The starting design is a 125-residue nanobody set against a bacterial ABM domain-containing protein. Its structure, like every structure and binding outcome here, is computed and has not been measured.

Target: MILVLGTVRLAPDNLERARAAMDAVISASRAEDGCIAYSYAQDVLDPTIVHVVEKWRDRETLDAHFRTPHLQEWRATWDDIGITDRKLTIFDIDEGSPI

Starting design: QVQLVESGGGVVQPGRSLRLSCAASGSIDNIVSAGWYRQAPGKQRELVASIILAGGLTNYADSVKGRFTISRDNSKNTMYLQMNSLKPEDTAVYYCYAVQIPPLPGGRRKVYVYWGQGTQVTVSS

Computed backbone of the complex, before any changes:
Amino acid sequence: MILVLGTVRLAPDNLERARAAMDAVISASRAEDGCIAYSYAQDVLDPTIVHVVEKWRDRETLDAHFRTPHLQEWRATWDDIGITDRKLTIFDIDEGSPI
Amino acid sequence: QVQLVESGGGVVQPGRSLRLSCAASGSIDNIVSAGWYRQAPGKQRELVASIILAGGLTNYADSVKGRFTISRDNSKNTMYLQMNSLKPEDTAVYYCYAVQIPPLPGGRRKVYVYWGQGTQVTVSS
Repeated sequence: MILVLGTVRLAPDNLERARAAMDAVISASRAEDGCIAYSYAQDVLDPTIVHVVEKWRDRETLDAHFRTPHLQEWRATWDDIGITDRKLTIFDIDEGSPI
Repeated sequence: QVQLVESGGGVVQPGRSLRLSCAASGSIDNIVSAGWYRQAPGKQRELVASIILAGGLTNYADSVKGRFTISRDNSKNTMYLQMNSLKPEDTAVYYCYAVQIPPLPGGRRKVYVYWGQGTQVTVSS
């Protein structure tokens, strides 16, 4: 199982302008085969930070995600909406245990 | 099922214009985005222009900004690519696409990506 975890910076005013584009990429990505979780979340103490959390069944399904039109559409918006300082890491993980 | 049919490709001289059309038919509810890709010989398919339907957000590849304009006519279920000031490097097969996320039974969702068959654009003197 694959975890993608990290942050981007986005001014809070720009988050409202980006809402339709974020809804588009998140909704489409959640509907992909092998997508277990896909979320963007604004940090409650620093509203310029957006946390990115994705879980994928395997590397094959993550690689298919990278080739989707909805991800390329989303990436095309980044300069206009002002996404900066993107720091994402891929981890191989197990299913984990609830606590 | 969504069917996409491109038209409007052809051979033109540099500096001329073409307008591509992409007509959609079938079960077109829940389309969330659409746009144009192109593929030149020996190259990977690349995004040229897109519309995210919620909010009407348009985006363009850097190589076509200011020259190409994407638009749509909802009454005809047709999307257009107006290509002005064409250059030899714009020579490619152009594909329209649409992304659809219909609701499924049980609250599930599935994404479908539809492609047209492509239309050739050749820019040469």

Residues are numbered sequentially along each chain, without an antibody numbering scheme. The binder lies across two helical stretches of the target. On one, binder I52 meets target A21, binder I101 covers target S27 and A28, and binder V111 forms a backbone hydrogen bond with target A31. On the other, binder S33 and Y97 hydrogen-bond to target E73, while binder Y37, Y97, V113 and W115 surround target P69.

Every replacement is made in the binder, and each design is compared with the baseline, the best design up to that point.

## Design 1: position 55

Does G55→L favour binding or disfavour it?

Result: It is predicted to disfavour it strongly. G55, in CDR2, only grazes target A20, and with leucine the complex cannot be modelled reliably. The loop may need glycine's flexibility or small size. The baseline stays.

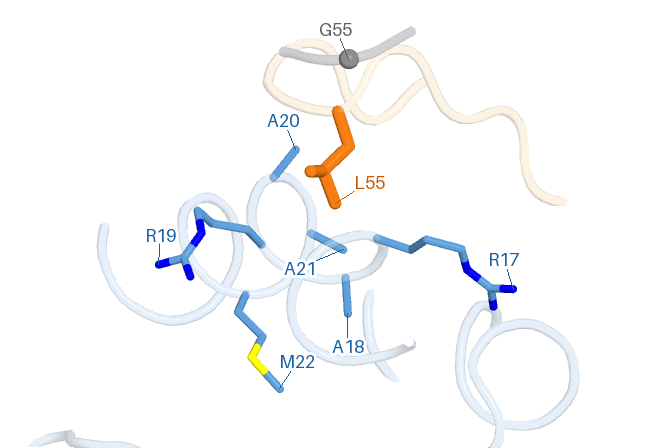
G55→L is overlaid on the earlier pose near target A20 and A21, with the old side chain gray, the new one orange and target residues blue. Only one of the repeated predictions is pictured each time, with dashes for its possible hydrogen bonds; some don't hold up in repeat predictions, and the text doesn't count them.

## Design 2: positions 34, 111 and 113

What impact do A34→M, V111→T and V113→A have on binding strength?

Result: Predicted strength falls sharply, and no dependable pose emerges. In CDR3, V111 rests against target A28, A31, E32 and H70, and V113 against target P69. A34, in CDR1, just brushes target E73. Making one valine polar and trimming the other may weaken their packing, though methionine's bulk could also be responsible. None is kept.

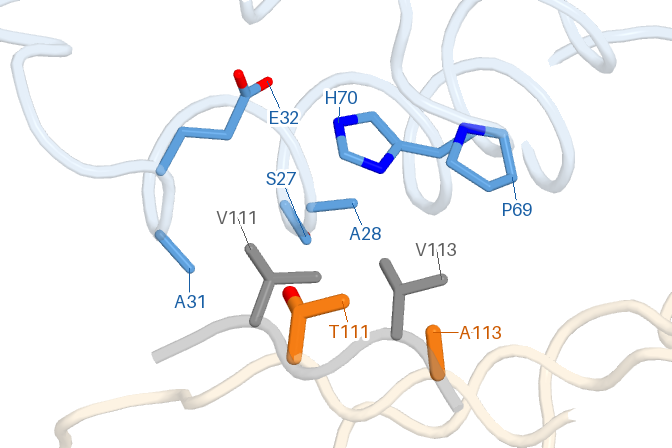
V111→T and V113→A are shown with target A28, A31, P69 and H70.

## Design 3: positions 33, 109 and 111

With S33→T, R109→T and V111→A, does the binder hold onto the target as well as before?

Result: No, its predicted hold is far weaker, and its placement becomes uncertain. R109 hardly reaches target A31, so likelier causes are a disturbed hydrogen bond from CDR1's S33 to target E73, or lost packing at binder position 111. The baseline stands.

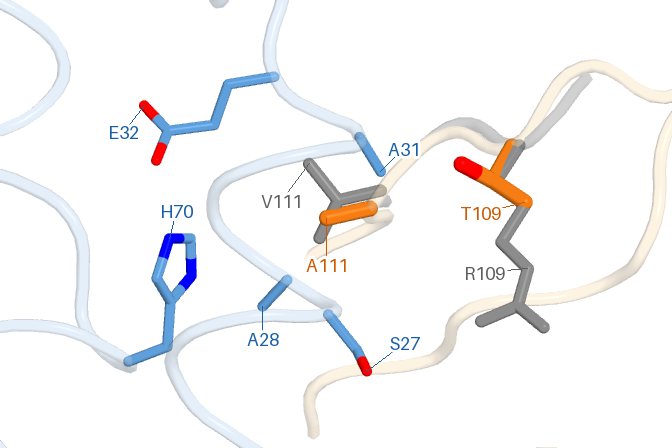
V111→A and R109→T appear beside target A28, A31 and E32.

## Design 4: position 97

Is binding diminished by Y97→K?

Result: Yes, greatly in the prediction, which yields no trustworthy pose. Y97, at the base of CDR3, lies against target P69 and E73 and hydrogen-bonds to the latter. Lysine could pair with a glutamate, but its flexible chain probably cannot stand in for the ring. Tyrosine stays.

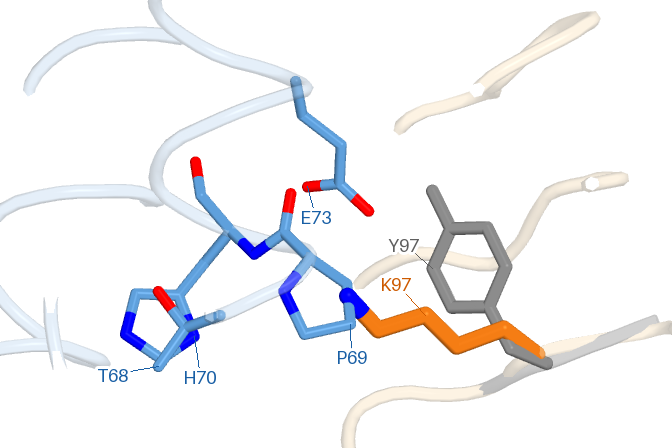
Y97→K is overlaid on the earlier pose beside target P69 and E73.

## Design 5: positions 33, 50 and 52

Do S33→D, S50→T and I52→L help binding or hinder it?

Result: They are expected to hinder it severely, and no reliable complex is found. Both serines contact target E73, while I52 contacts target A21. Aspartate would put a negative charge where the glutamate had a hydrogen-bond donor, a plausible cause, although the two CDR2 replacements may contribute. All are dropped.

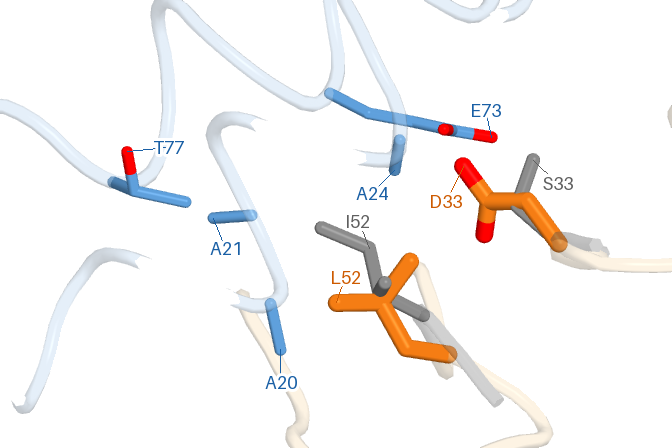
I52→L and S33→D are overlaid on the earlier pose near target A21 and E73.

## Design 6: positions 52, 97 and 101

How do I52→Y, Y97→I and I101→Q affect binding strength?

Result: Computed strength decreases. Y52 extends its reach to target A24 and E73 and hydrogen-bonds to the target's W74 backbone. Q101 trades packing for a bond to the target's A24 backbone. However, I97 loses target E73, and binder V111 loses its backbone bond. The new contacts apparently do not make up for the old, so the baseline remains.

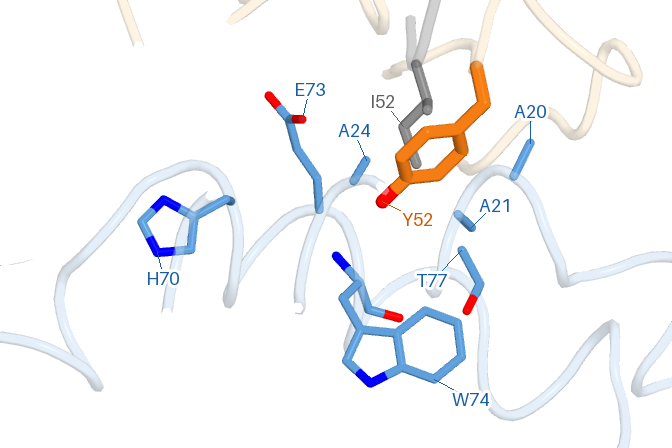
I52→Y is shown with target A21, A24, E73 and W74.

## Design 7: position 110

Does the K110→R variant hold on as well as before?

Result: Yes, and it is predicted to hold even better. Both positively charged side chains only skim target A31 from CDR3, and binder V111 loses contact with target A28, so the contacts do not explain the gain. This becomes the baseline.

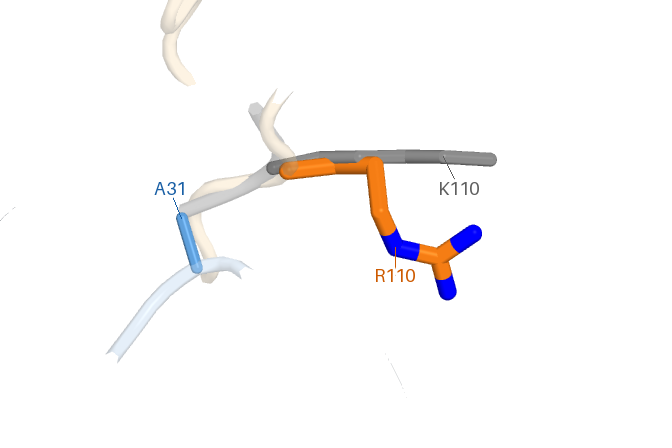
K110→R appears next to target A31.

## Design 8: positions 32 and 111

Is binding diminished with V32→I and V111→A?

Result: Yes, predicted binding is weaker. In CDR1, I32 reaches target A24, where valine made no lasting contact. A111 keeps the backbone bond and touches target A28, but gives up target E32 and H70. That loss suggests the valine side chain matters in its own right. The pair is set aside.

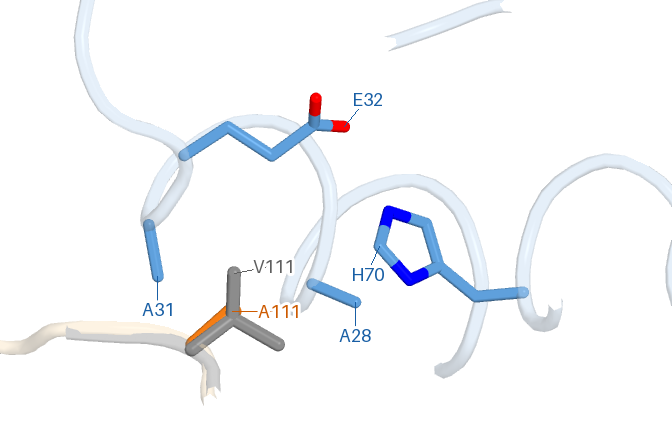
V111→A is shown with target A28, A31, E32 and H70.

## Design 9: position 54

Does A54→K favour binding or disfavour it?

Result: Neither, it seems, as predicted binding is about the same. Alanine scarcely meets target A20, whereas lysine forms a salt bridge from CDR2 to target D23. Surface charges already interact well with water, which may be why pairing them adds little. The baseline is unchanged.

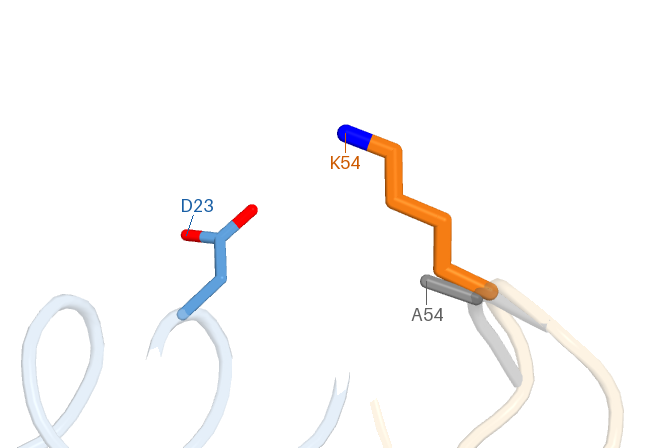
A54→K appears with target D23.

## Design 10: position 53

What does L53→I do to binding strength?

Result: Modelled strength is essentially unaffected. Neither side chain at this CDR2 position touches the target consistently, and binder V111 regains target A28 without evident benefit. Leucine stays.

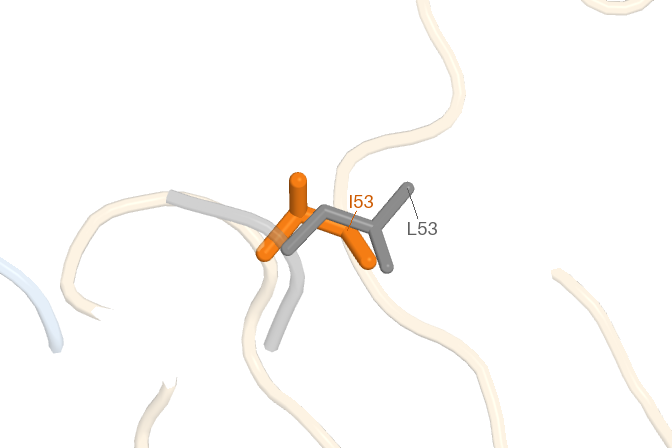
L53→I is shown with no target residue near enough to draw.

## Design 11: positions 33, 97 and 110

With S33→I, Y97→W and R110→E, does the binder keep its grip?

Result: No, its predicted grip is much poorer, with no credible pose. Both hydroxyls that bonded to target E73 are gone, and the charge beside target A31 is reversed. Losing the hydroxyls seems the likelier cause, but the effects cannot be separated. None is carried forward.

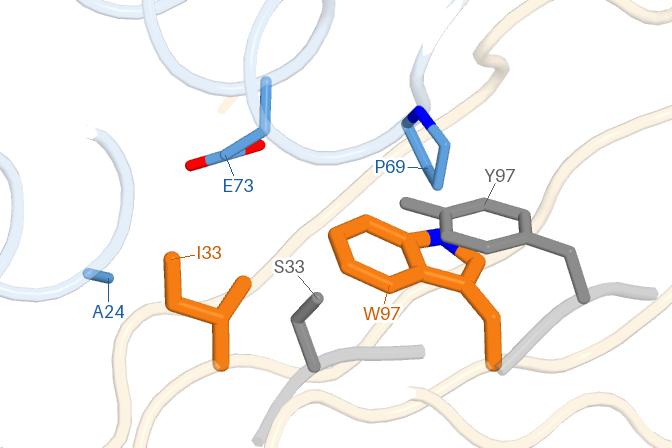
Y97→W and S33→I are shown with target A24, P69 and E73.

## Design 12: positions 99, 109 and 110

Do V99→W, R109→W and R110→Y diminish binding?

Result: Yes, by a large predicted margin. Where valine made only glancing contacts, W99 presses against target A24, A28, H70 and E73, hydrogen-bonding to E73. W109 covers target S27 and A31, while Y110 remains peripheral. Yet binder V111 loses its backbone bond, so the bulky rings may be displacing CDR3. The baseline holds.

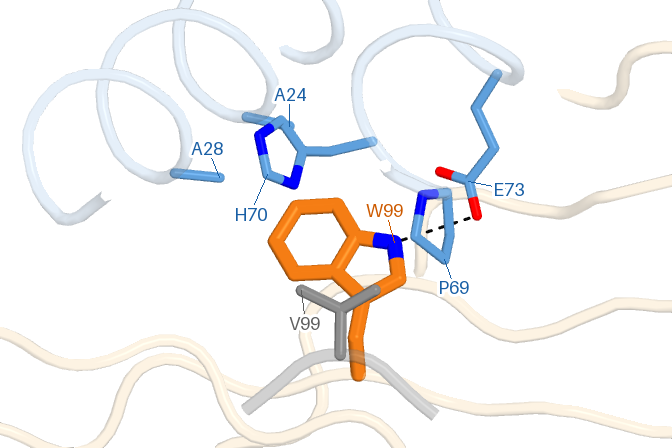
V99→W appears among target A24, A28, H70 and E73.

## Design 13: positions 32 and 59

Do V32→I and N59→S help binding or hinder it?

Result: They are predicted to help. I32 again adds nonpolar contact with target A24, and the smaller S59, in CDR2, keeps asparagine's contact with target A76. Binder L57 and V111 also pick up target T77 and A28, respectively. Either replacement could drive the gain, which suggests V111→A was the liability in design 8. Both enter the baseline.

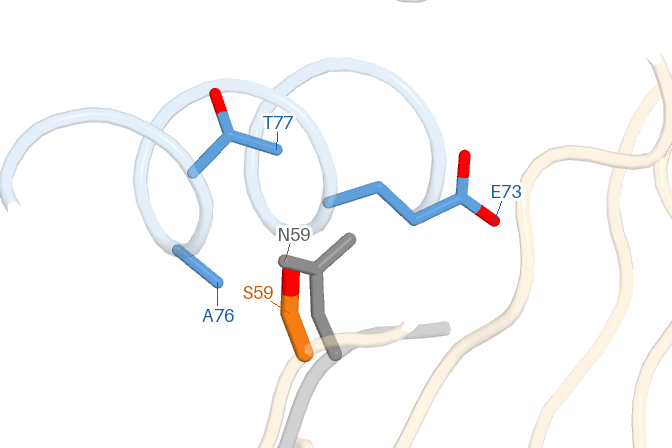
N59→S is shown with target E73, A76 and T77.

## Design 14: positions 59, 110 and 111

What is the impact of S59→N, R110→H and V111→E on binding strength?

Result: Computed strength drops steeply. N59 adds target T77, and H110 loses arginine's faint contacts with target E32 and D33. E111 hydrogen-bonds to target H70 but forfeits the backbone bond and the packing on target A28 and E32. A negative charge probably fits poorly beside target E32, though two baseline replacements are undone too. The baseline stays.

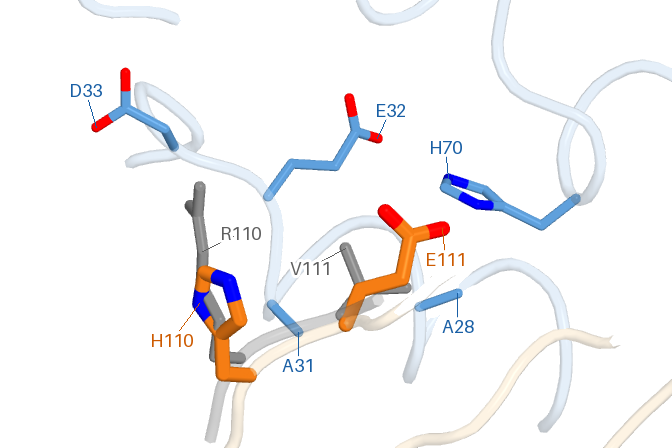
V111→E and R110→H appear with target A31, E32, D33 and H70.

## Design 15: positions 50, 52 and 113

Does the variant with S50→G, I52→K and V113→P hold on as well as before?

Result: No, it is predicted to hold far less well. K52 lies along target A21 and A24 and forms a salt bridge with target E73. But G50 no longer contacts that glutamate, and P113 largely loses target P69. The charge pair seemingly cannot offset the thinner packing. None is kept.

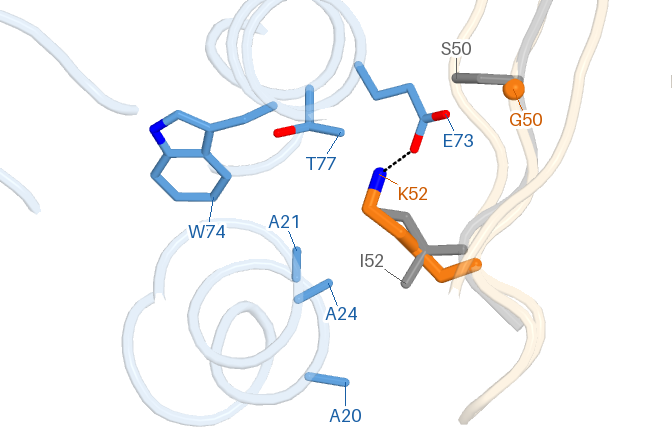
I52→K and S50→G are shown with target A21, A24 and E73.

## Design 16: positions 28, 54 and 57

Is binding diminished with I28→L, A54→K and L57→I?

Result: No, predicted binding is enhanced. In CDR2, I57 settles against target A20 and A21, a nonpolar patch suited to it, where leucine touched target T77. K54 again pairs with target D23, and CDR1 position 28 stays out of contact. Since A54→K alone made little difference earlier, I57 may be the main contributor, but it is not tested separately. All three join the baseline.

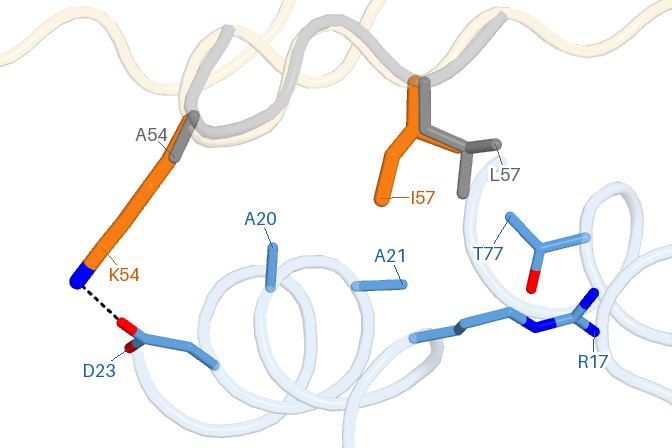
L57→I and A54→K appear with target A20, A21, D23 and T77.

## Design 17: positions 59 and 97

Do S59→R and Y97→T favour binding or disfavour it?

Result: They disfavour it heavily in the prediction. R59 gains a salt bridge to target D80 and a hydrogen bond to the target's A76 backbone. T97, however, barely reaches target P69 and E73. Binder Y37 now bonds to both, apparently without compensating for the missing ring. The baseline stands.

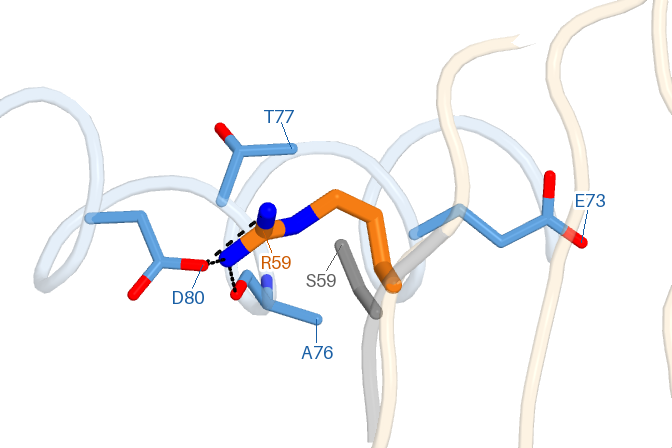
S59→R is shown with target A76, T77 and D80.

## Design 18: positions 58 and 97

How do T58→R and Y97→R affect binding strength?

Result: Predicted strength decreases greatly. CDR2 position 58 has no stable contact either way. R97 still touches target P69 and forms a salt bridge with target E73, but the binder shifts. Its S33 and S50 lose that glutamate, and its K54 loses target D23. Arginine may gain its charge pair at the expense of the surrounding fit. Both are dropped.

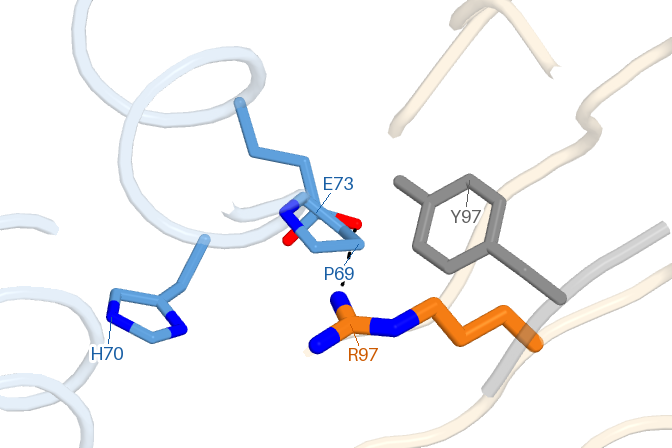
Y97→R appears with target P69, H70 and E73.

## Design 19: positions 52 and 97

With I52→M and Y97→P, does the binder hold on as well as before?

Result: No, its modelled hold is weaker. M52 keeps target A21 but exchanges target A24 for T77. P97 touches target P69 but loses E73, which gains bonds from binder Y37 and the binder's A34 backbone. Binder K54's salt bridge also disappears. The rearranged contacts seem an incomplete substitute, and the baseline remains.

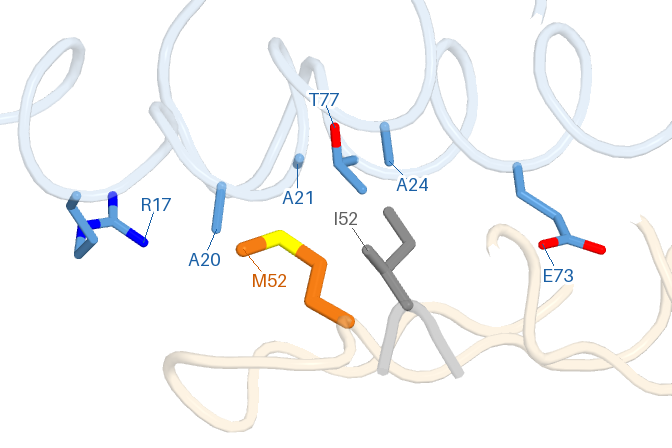
I52→M is shown with target A21, A24 and T77.

## What the target wants

The best overall is design 16, which carries I28→L, V32→I, A54→K, L57→I, N59→S and K110→R. It has a confidently modelled interface and is predicted to bind far better than the start.

Final design: QVQLVESGGGVVQPGRSLRLSCAASGSLDNIISAGWYRQAPGKQRELVASIILKGGITSYADSVKGRFTISRDNSKNTMYLQMNSLKPEDTAVYYCYAVQIPPLPGGRRRVYVYWGQGTQVTVSS

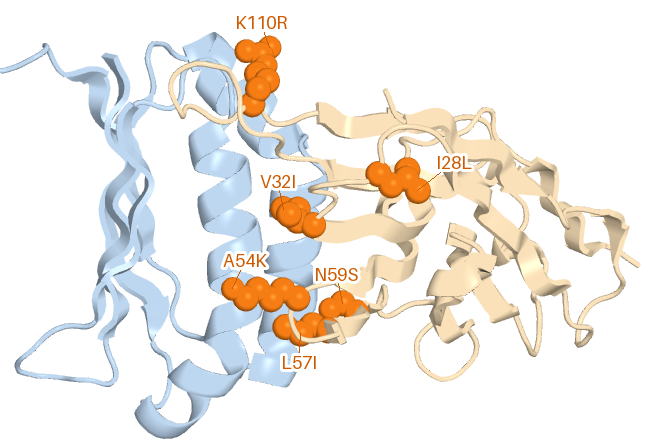
The final complex shows the target in pale blue, the binder in pale orange and side chains that differ from the start as orange spheres.

The predictions favour a binder that surrounds target P69 with hydrophobic side chains and offers target E73 neutral hydroxyls, from binder S33 and Y97. Tyrosine serves both needs, and every design replacing it fares worse, although only Y97→K is tested alone. Binder V111 appears to matter for both its compact side chain and its backbone bond to target A31.

The target's alanine-rich helix seems to suit branched nonpolar residues, here binder I32, I52, I57 and I101. The predictions also favour glycine at binder position 55 and arginine at 110, and accommodate small serines at 50 and 59.

They discourage crowding CDR3 with large rings, shrinking or charging binder V111, and giving up close packing for a salt bridge. In these models, added contacts do not pay when the fit around target P69, E73 and A31 is lost.